# Changing a nanobody against the response regulator NasT

The target is the response regulator NasT from *Jannaschia seohaensis*, possibly just one domain of it.

Target sequence: MDDTDQFRGSGGGGRALRVLIVEDDALIAMDAELMLLDAGQHVVGIAAEEDEAVRMALIHRPDVILLDLRLAKGGCGRRVAERLAGEVDVSIIFASGNLTPVMRERLAALSPAGMLGKPYGPDQLIGAIHELA

Starting nanobody, numbered sequentially: QVQLVESGGGLVQAGGSLRLSCAASESISSFNLIGWFRQAPGPEREFVATIVIDIGRTYYRNSVKGRFTISRDNAKNTVYLQMNNMKPEDTAVYYCAAQNGPSVANPEYWDYWGQGTQVTVSS

The two are predicted to dock like this:
Amino acid sequence: MDDTDQFRGSGGGGRALRVLIVEDDALIAMDAELMLLDAGQHVVGIAAEEDEAVRMALIHRPDVILLDLRLAKGGCGRRVAERLAGEVDVSIIFASGNLTPVMRERLAALSPAGMLGKPYGPDQLIGAIHELA
Amino acid sequence: QVQLVESGGGLVQAGGSLRLSCAASESISSFNLIGWFRQAPGPEREFVATIVIDIGRTYYRNSVKGRFTISRDNAKNTVYLQMNNMKPEDTAVYYCAAQNGPSVANPEYWDYWGQGTQVTVSS
Repeated sequence: MDDTDQFRGSGGGGRALRVLIVEDDALIAMDAELMLLDAGQHVVGIAAEEDEAVRMALIHRPDVILLDLRLAKGGCGRRVAERLAGEVDVSIIFASGNLTPVMRERLAALSPAGMLGKPYGPDQLIGAIHELA
Repeated sequence: QVQLVESGGGLVQAGGSLRLSCAASESISSFNLIGWFRQAPGPEREFVATIVIDIGRTYYRNSVKGRFTISRDNAKNTVYLQMNNMKPEDTAVYYCAAQNGPSVANPEYWDYWGQGTQVTVSS
């Protein structure tokens, strides 16, 4: 039995998760959307800015936020997570090109569901999503 | 008023090829994305392929990757979908769509839609 097959999700009975993508690079956001669609998930929105991300999370009430740490107009994914704490019941997966041990410790205080190093591929993203299902 | 007109649909045998065209009433450079969706019997339009007009980057639904190719011709204001090695499950009404937003696959982000062209793949 191939561990990769289990990680890619064998499609066992779970419902599609509603995912909000928070990413200011449009090509990265489109790549992530396609990865999620191919895995049977639903993308409820794409936000590029901190205030937009908070607003969309409160309106759409996603199951998961895929949350980049650096955002447009000086926005910060860590602040998005802090602003949403206690406001919505959502699982947060952080994405960063710089996941140093210090950064991982700082993010761990927010009890994220996962952390992804950029660049990530489908296996890494979908694996993180399936651990929430 | 933006209009998108699909052509090239029809009947093809399994394993065959078709090329769809989507002619726009204005310059395709005025859009971020142009793409193809399809609808078989059922409620949902399924993402098929998208091209980022200014840079030519393409995205494909996994089930068509390697068989379908989206391309553009800016001089003719036209986007194409070349469909090779077609299968009965490719049977659907194919729609061209355009948008200026960032979403590859979510039909609600797509502002402009053609009327559709029927593609039927016989076994």

All structures and binding effects described here are computed, not measured.

## Step 1: R57->K and N106->Y

The binder's R57 forms a salt bridge with target D31, and its N106 hydrogen-bonds to the backbone of target V43. Do these changes raise predicted affinity, lower it, or neither?

They lower it, and the start stays. No reliable pose emerges, and neither change can be blamed alone.

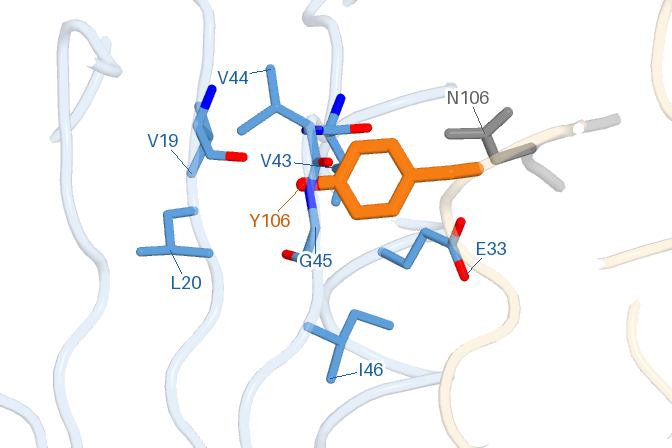
N106->Y overlaid on the earlier pose near target E33 and V43, with the old side chain gray, the new one orange and target residues blue. Only one of the repeated predictions is pictured each time, with dashes for its possible hydrogen bonds; the description keeps to bonds found in a majority of the models.

## Step 2: Y59->N and A105->N

Binder Y59 lies against target M30, D31 and L34 and hydrogen-bonds to D31, while A105's backbone bonds to target E33. Is this variant predicted to bind worse than the start?

Yes, far worse, with no dependable pose. Losing the broad aromatic ring may contribute.

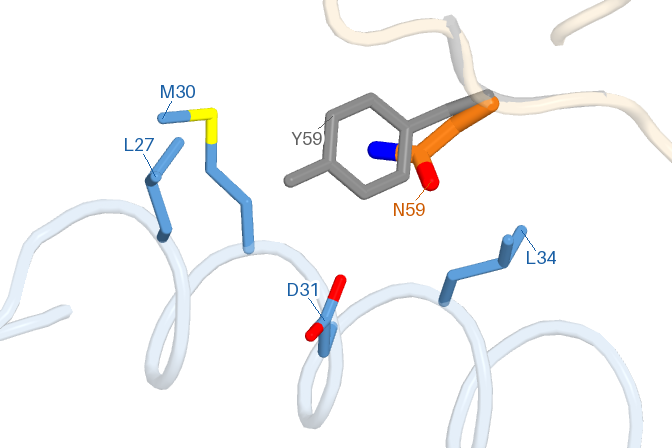
Y59->N overlaid on the earlier pose near target M30, D31 and L34.

## Step 3: I34->M

Binder I34, in CDR1, makes no lasting target contact. Is methionine a help, a hindrance, or neither for predicted binding?

A help, and it is kept. M34 makes no lasting contact either, but binder Y109 gains a hydrogen bond to the backbone of target I46. The effect is presumably indirect.

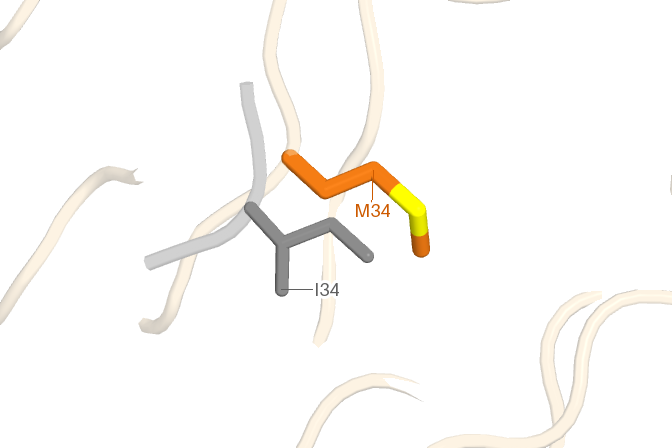
I34->M, with no target residue near enough to draw.

## Step 4: L33->Y and R57->N

Binder L33 rests on target M30, and R57 pairs with target D31. How does this variant compare with the best design so far?

It is predicted to fall far short. Y33 still meets M30, but N57 touches target L27 instead of D31. Binder Y59 also loses D31, and N106 loses a backbone bond to target E33, although Y109 gains one to target V44. Abandoning D31 is plausibly costly.

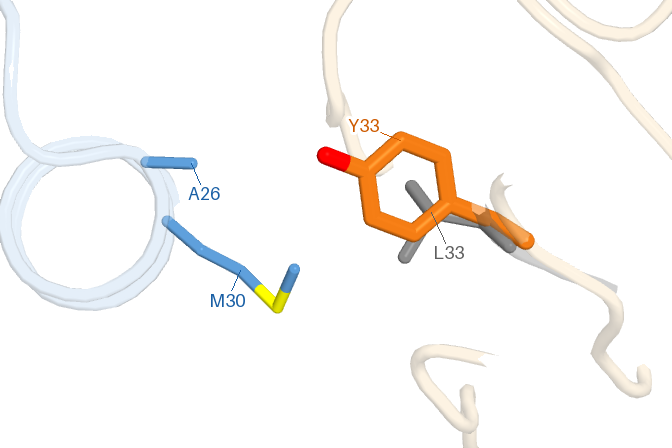
L33->Y beside target A26 and M30.

## Step 5: Y59->T and S103->R

Binder Y59 covers target M30, D31 and L34, while S103, in CDR3, hydrogen-bonds to target E33. Which way does predicted affinity move?

Sharply down, with no reliable pose. Arginine might seem to suit a glutamate, but its bulk, the missing ring, or both may outweigh that.

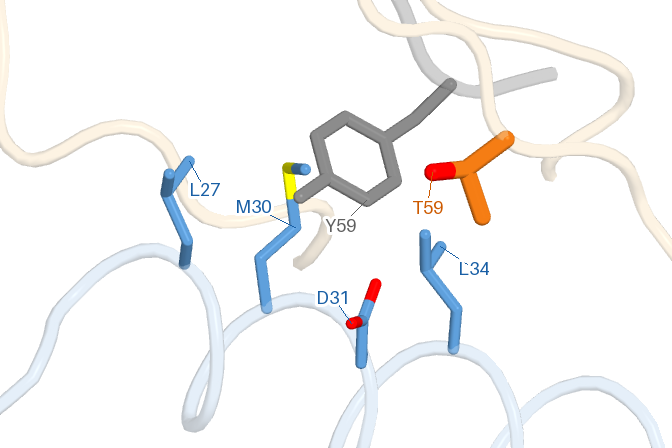
Y59->T beside target M30, D31 and L34.

## Step 6: S103->L

Now only binder S103, the partner of target E33, changes. Is predicted binding worse than for the best design so far?

Yes, much worse, and the pose is uncertain. Leucine probably crowds the site and offers the glutamate nothing polar.

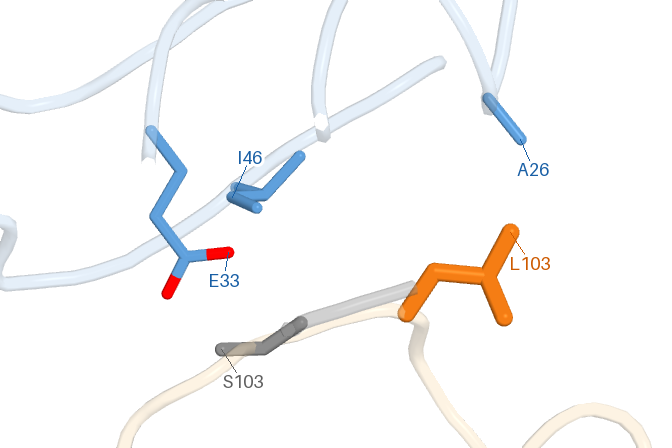
S103->L overlaid on the earlier pose near target A26, E33 and I46.

## Step 7: R57->K and P102->V

Binder R57 pairs with target D31, and P102 touches target I46. Do these changes help or hinder predicted binding?

They help, and both are carried forward. K57 keeps the salt bridge, V102 reaches target A26 and M30 as well as I46, and binder Y109 shifts its bond from target I46 to V44. Wider hydrophobic coverage is a plausible reason, though neither change is isolated.

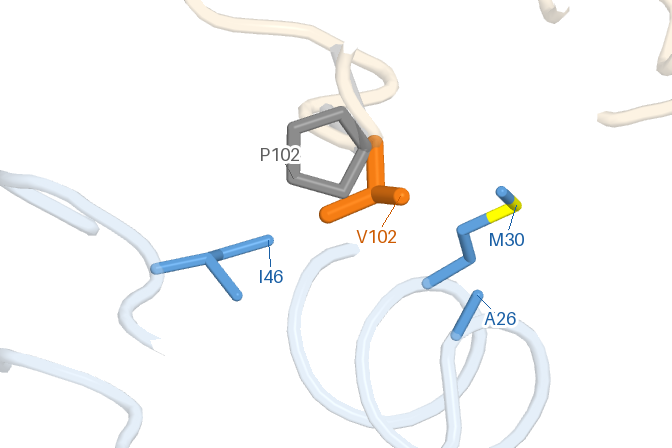
P102->V beside target A26, M30 and I46.

## Step 8: L33->F and N106->K

Binder L33 contacts target M30, and N106 bonds to the backbone of target V43. How does this pair fare against the best design so far?

It is predicted to do far worse, without a trustworthy pose. Either larger side chain might disturb the fit.

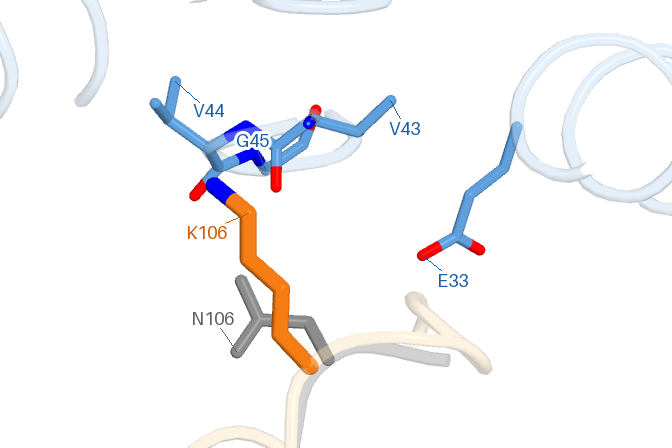
N106->K overlaid on the earlier pose near target E33, V43 and V44.

## Step 9: Y59->N

This time binder Y59, which spans target M30, D31 and L34, changes alone. Does predicted affinity rise, fall or hold?

It falls. N59 keeps only L34, and binder K65 loses a salt bridge to target D38. Asparagine seems too short to cover the helix and reach D31.

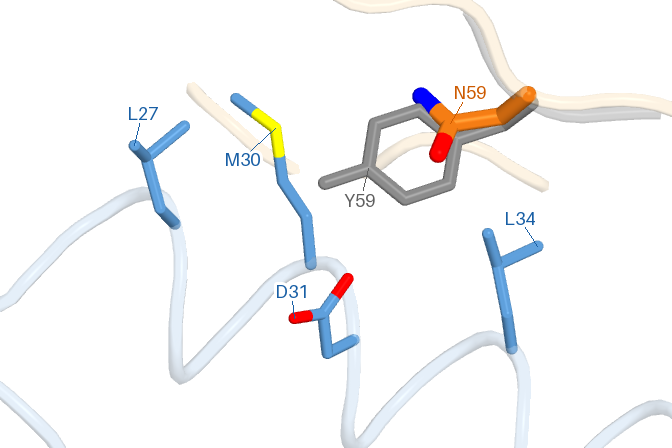
Y59->N beside target M30, D31 and L34.

## Step 10: S103->E

Binder S103 hydrogen-bonds to target E33. Is glutamate predicted to bind worse than serine?

Yes, by a wide margin. E103 touches target G45 and I46 and bonds to the I46 backbone, but it sits close to E33, where like charges probably repel. Binder K65 also loses target D38, and V102 loses target A26.

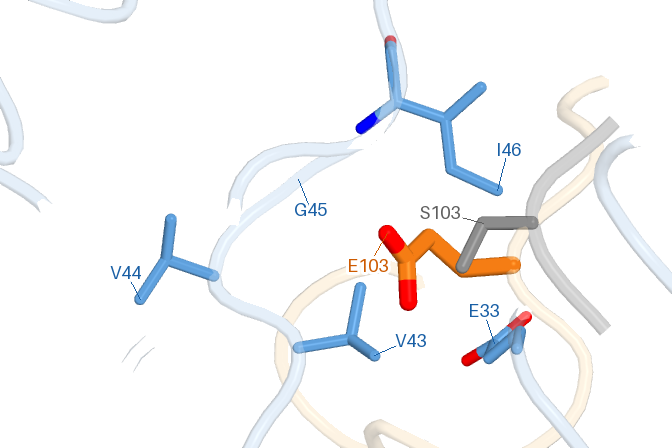
S103->E beside target E33, G45 and I46.

## Step 11: S103->T

Threonine adds a methyl group to binder S103, still the partner of target E33. Is that a predicted help or hindrance?

Neither, really, so serine stays. T103 only grazes target E33, G45 and I46. Binder N62, V104 and A105 gain contacts with target D38, L34 and L37 respectively, while the K57 salt bridge and N106's bond to target V43 disappear. Gains and losses may cancel.

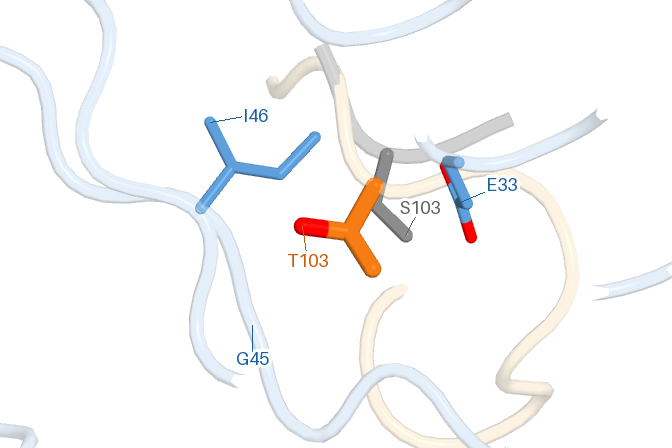
S103->T beside target E33, G45 and I46.

## Step 12: I55->D, V102->P and S103->I

Binder I55 touches target L27, V102 covers target A26, M30 and I46, and S103 bonds to target E33. How does this variant compare with the best design so far?

It is predicted to trail badly, with no reliable pose. A charge beside L27, reduced coverage at 102 and extra bulk at 103 could each contribute.

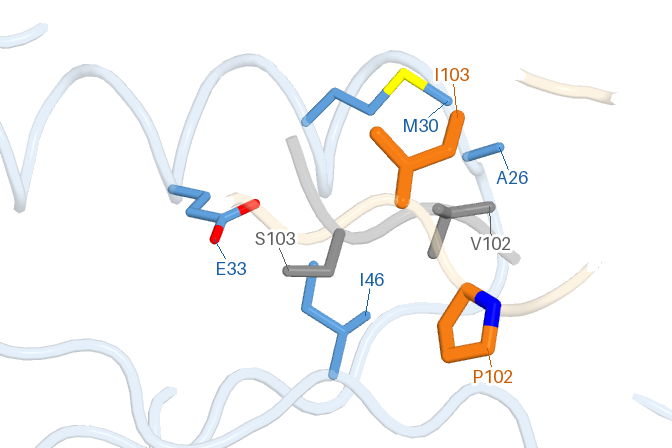
S103->I and V102->P overlaid on the earlier pose near target A26, M30, E33 and I46.

## Step 13: S30->N, S103->T and W110->Y

Binder S30 and W110 make no lasting target contact, while S103 bonds to target E33. What happens to predicted affinity?

It rises, and all three changes are kept. N30 and Y110 make no lasting contact, T103 brushes target E33, G45 and I46, and binder V104 gains target L34. Threonine alone was neutral, so the combination seems to matter, in a way the contacts do not explain.

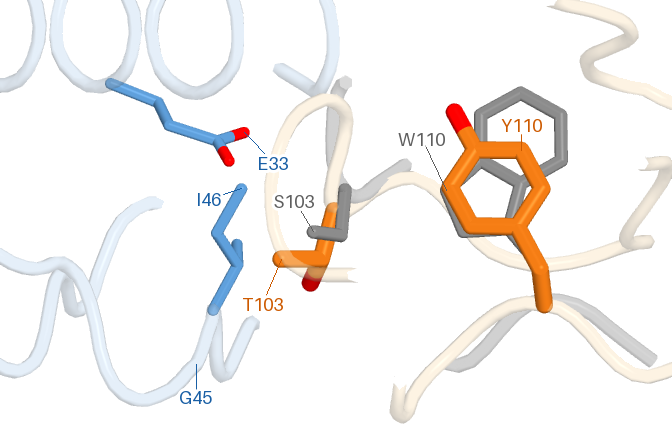
S103->T and W110->Y, with target E33, G45 and I46.

## Step 14: T103->S

Binder T103 only lightly touches target E33, G45 and I46. Is returning to serine predicted to bind worse?

Yes, so threonine stays. The hydrogen bond to E33 returns, but binder V52 loses target M30, and Y109 trades its contacts with target V44 for a bond to I46. In this background, threonine may position the surrounding residues better.

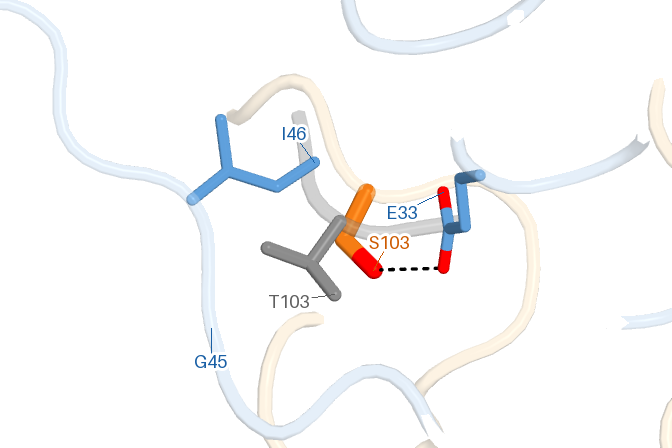
T103->S beside target E33, G45 and I46.

## Step 15: L33->Q, K57->R and V104->I

Binder L33 touches target M30, and K57 pairs with target D31. V104 lies against target M30 and L34, its backbone bonded to target E33. Do the changes help or hinder predicted binding?

They hinder it. R57 keeps the salt bridge, I104 adds packing against E33, and binder T103 bonds to the backbone of target I46, but Q33 scarcely reaches M30. That lost hydrophobic contact is a possible cause, though not an isolated one.

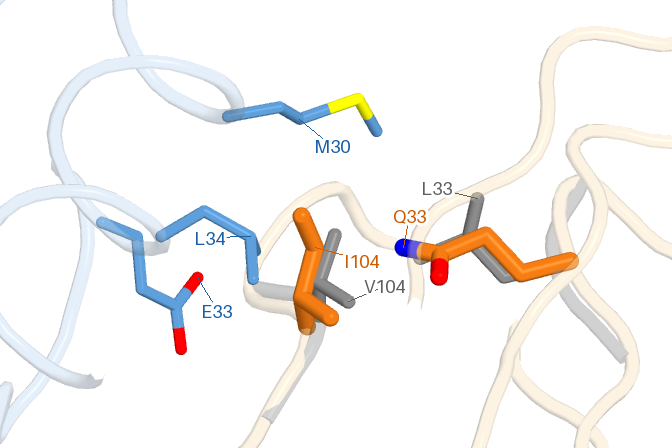
V104->I and L33->Q near target M30, E33 and L34, with the old binder overlaid on the new pose.

## Step 16: K57->R, Y59->D and N106->D

Binder K57 and Y59 both engage target D31, and N106 bonds to the backbone of target V43. How does this variant measure up to the best design so far?

It is predicted to be far weaker, and its pose is uncertain. The new aspartates may be repelled by a surface already carrying D31 and E33.

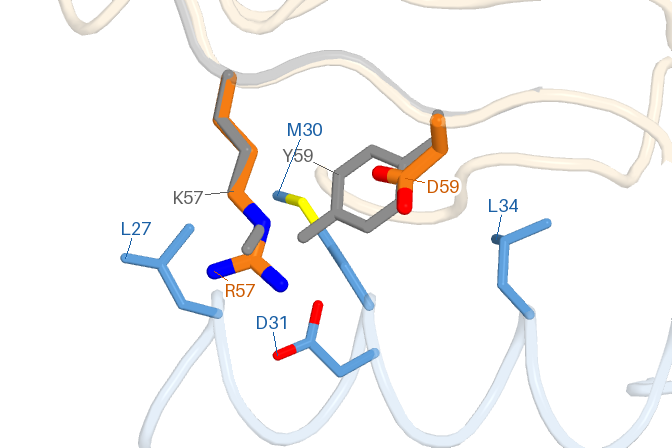
Y59->D and K57->R overlaid on the earlier pose near target M30, D31 and L34.

## Step 17: L33->S, Y59->F and V104->P

Binder L33, Y59 and V104 all touch target M30. Y59 also hydrogen-bonds to target D31, and V104's backbone to target E33. Is predicted affinity enhanced, reduced or unchanged?

It is greatly reduced, with no dependable pose. Serine is small and polar, phenylalanine lacks the hydroxyl, and proline has no backbone NH to donate, so any of them could be responsible.

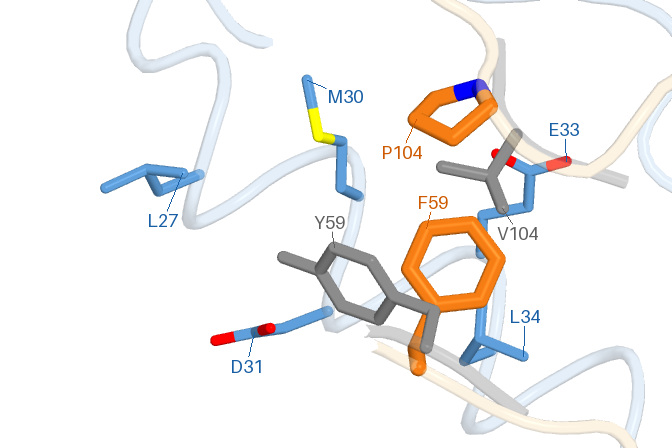
Y59->F and V104->P overlaid on the earlier pose near target M30, D31, E33 and L34.

## What this target wants from a binder

The best design comes from step 13 and carries S30->N, I34->M, R57->K, P102->V, S103->T and W110->Y. It is predicted to bind far better than the start, with a confidently modelled interface.

Final sequence: QVQLVESGGGLVQAGGSLRLSCAASESISNFNLMGWFRQAPGPEREFVATIVIDIGKTYYRNSVKGRFTISRDNAKNTVYLQMNNMKPEDTAVYYCAAQNGVTVANPEYYDYWGQGTQVTVSS

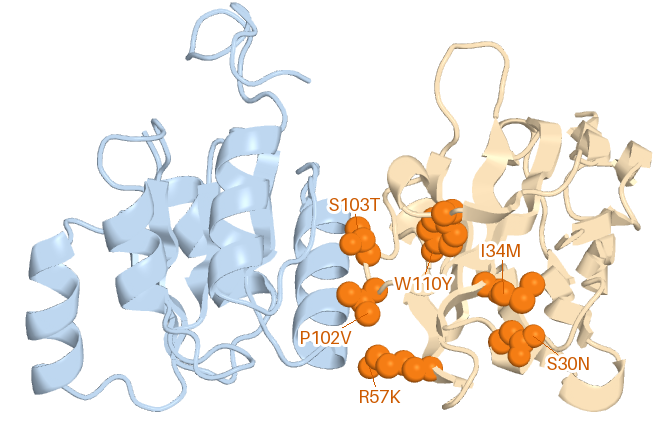
The final complex, with the target pale blue, the binder pale orange and the changed side chains as orange spheres.

The predictions favor hydrophobic cover for the target's helical face. Binder L33, V52, Y59, V102 and V104 surround target M30, while I55 meets target L27 and framework F47 meets target L34 and L37.

They also favor partners for the acidic residues: a positive side chain at binder 57 and tyrosine at 59 for target D31, K65 for target D38, and the backbone at 104 and 105 for target E33. Binder N106 and Y109 hydrogen-bond to the target's loop backbone at V43 and V44.

Binder position 103 appears to need a small hydroxyl-bearing residue, with threonine preferred in the final background. The predictions argue against bulk or negative charge there, and against shrinking Y59. Replacing L33 or N106 also fared poorly, though always alongside other changes. Finally, as I34->M shows, residues that make no lasting contact with the target can still improve predicted binding.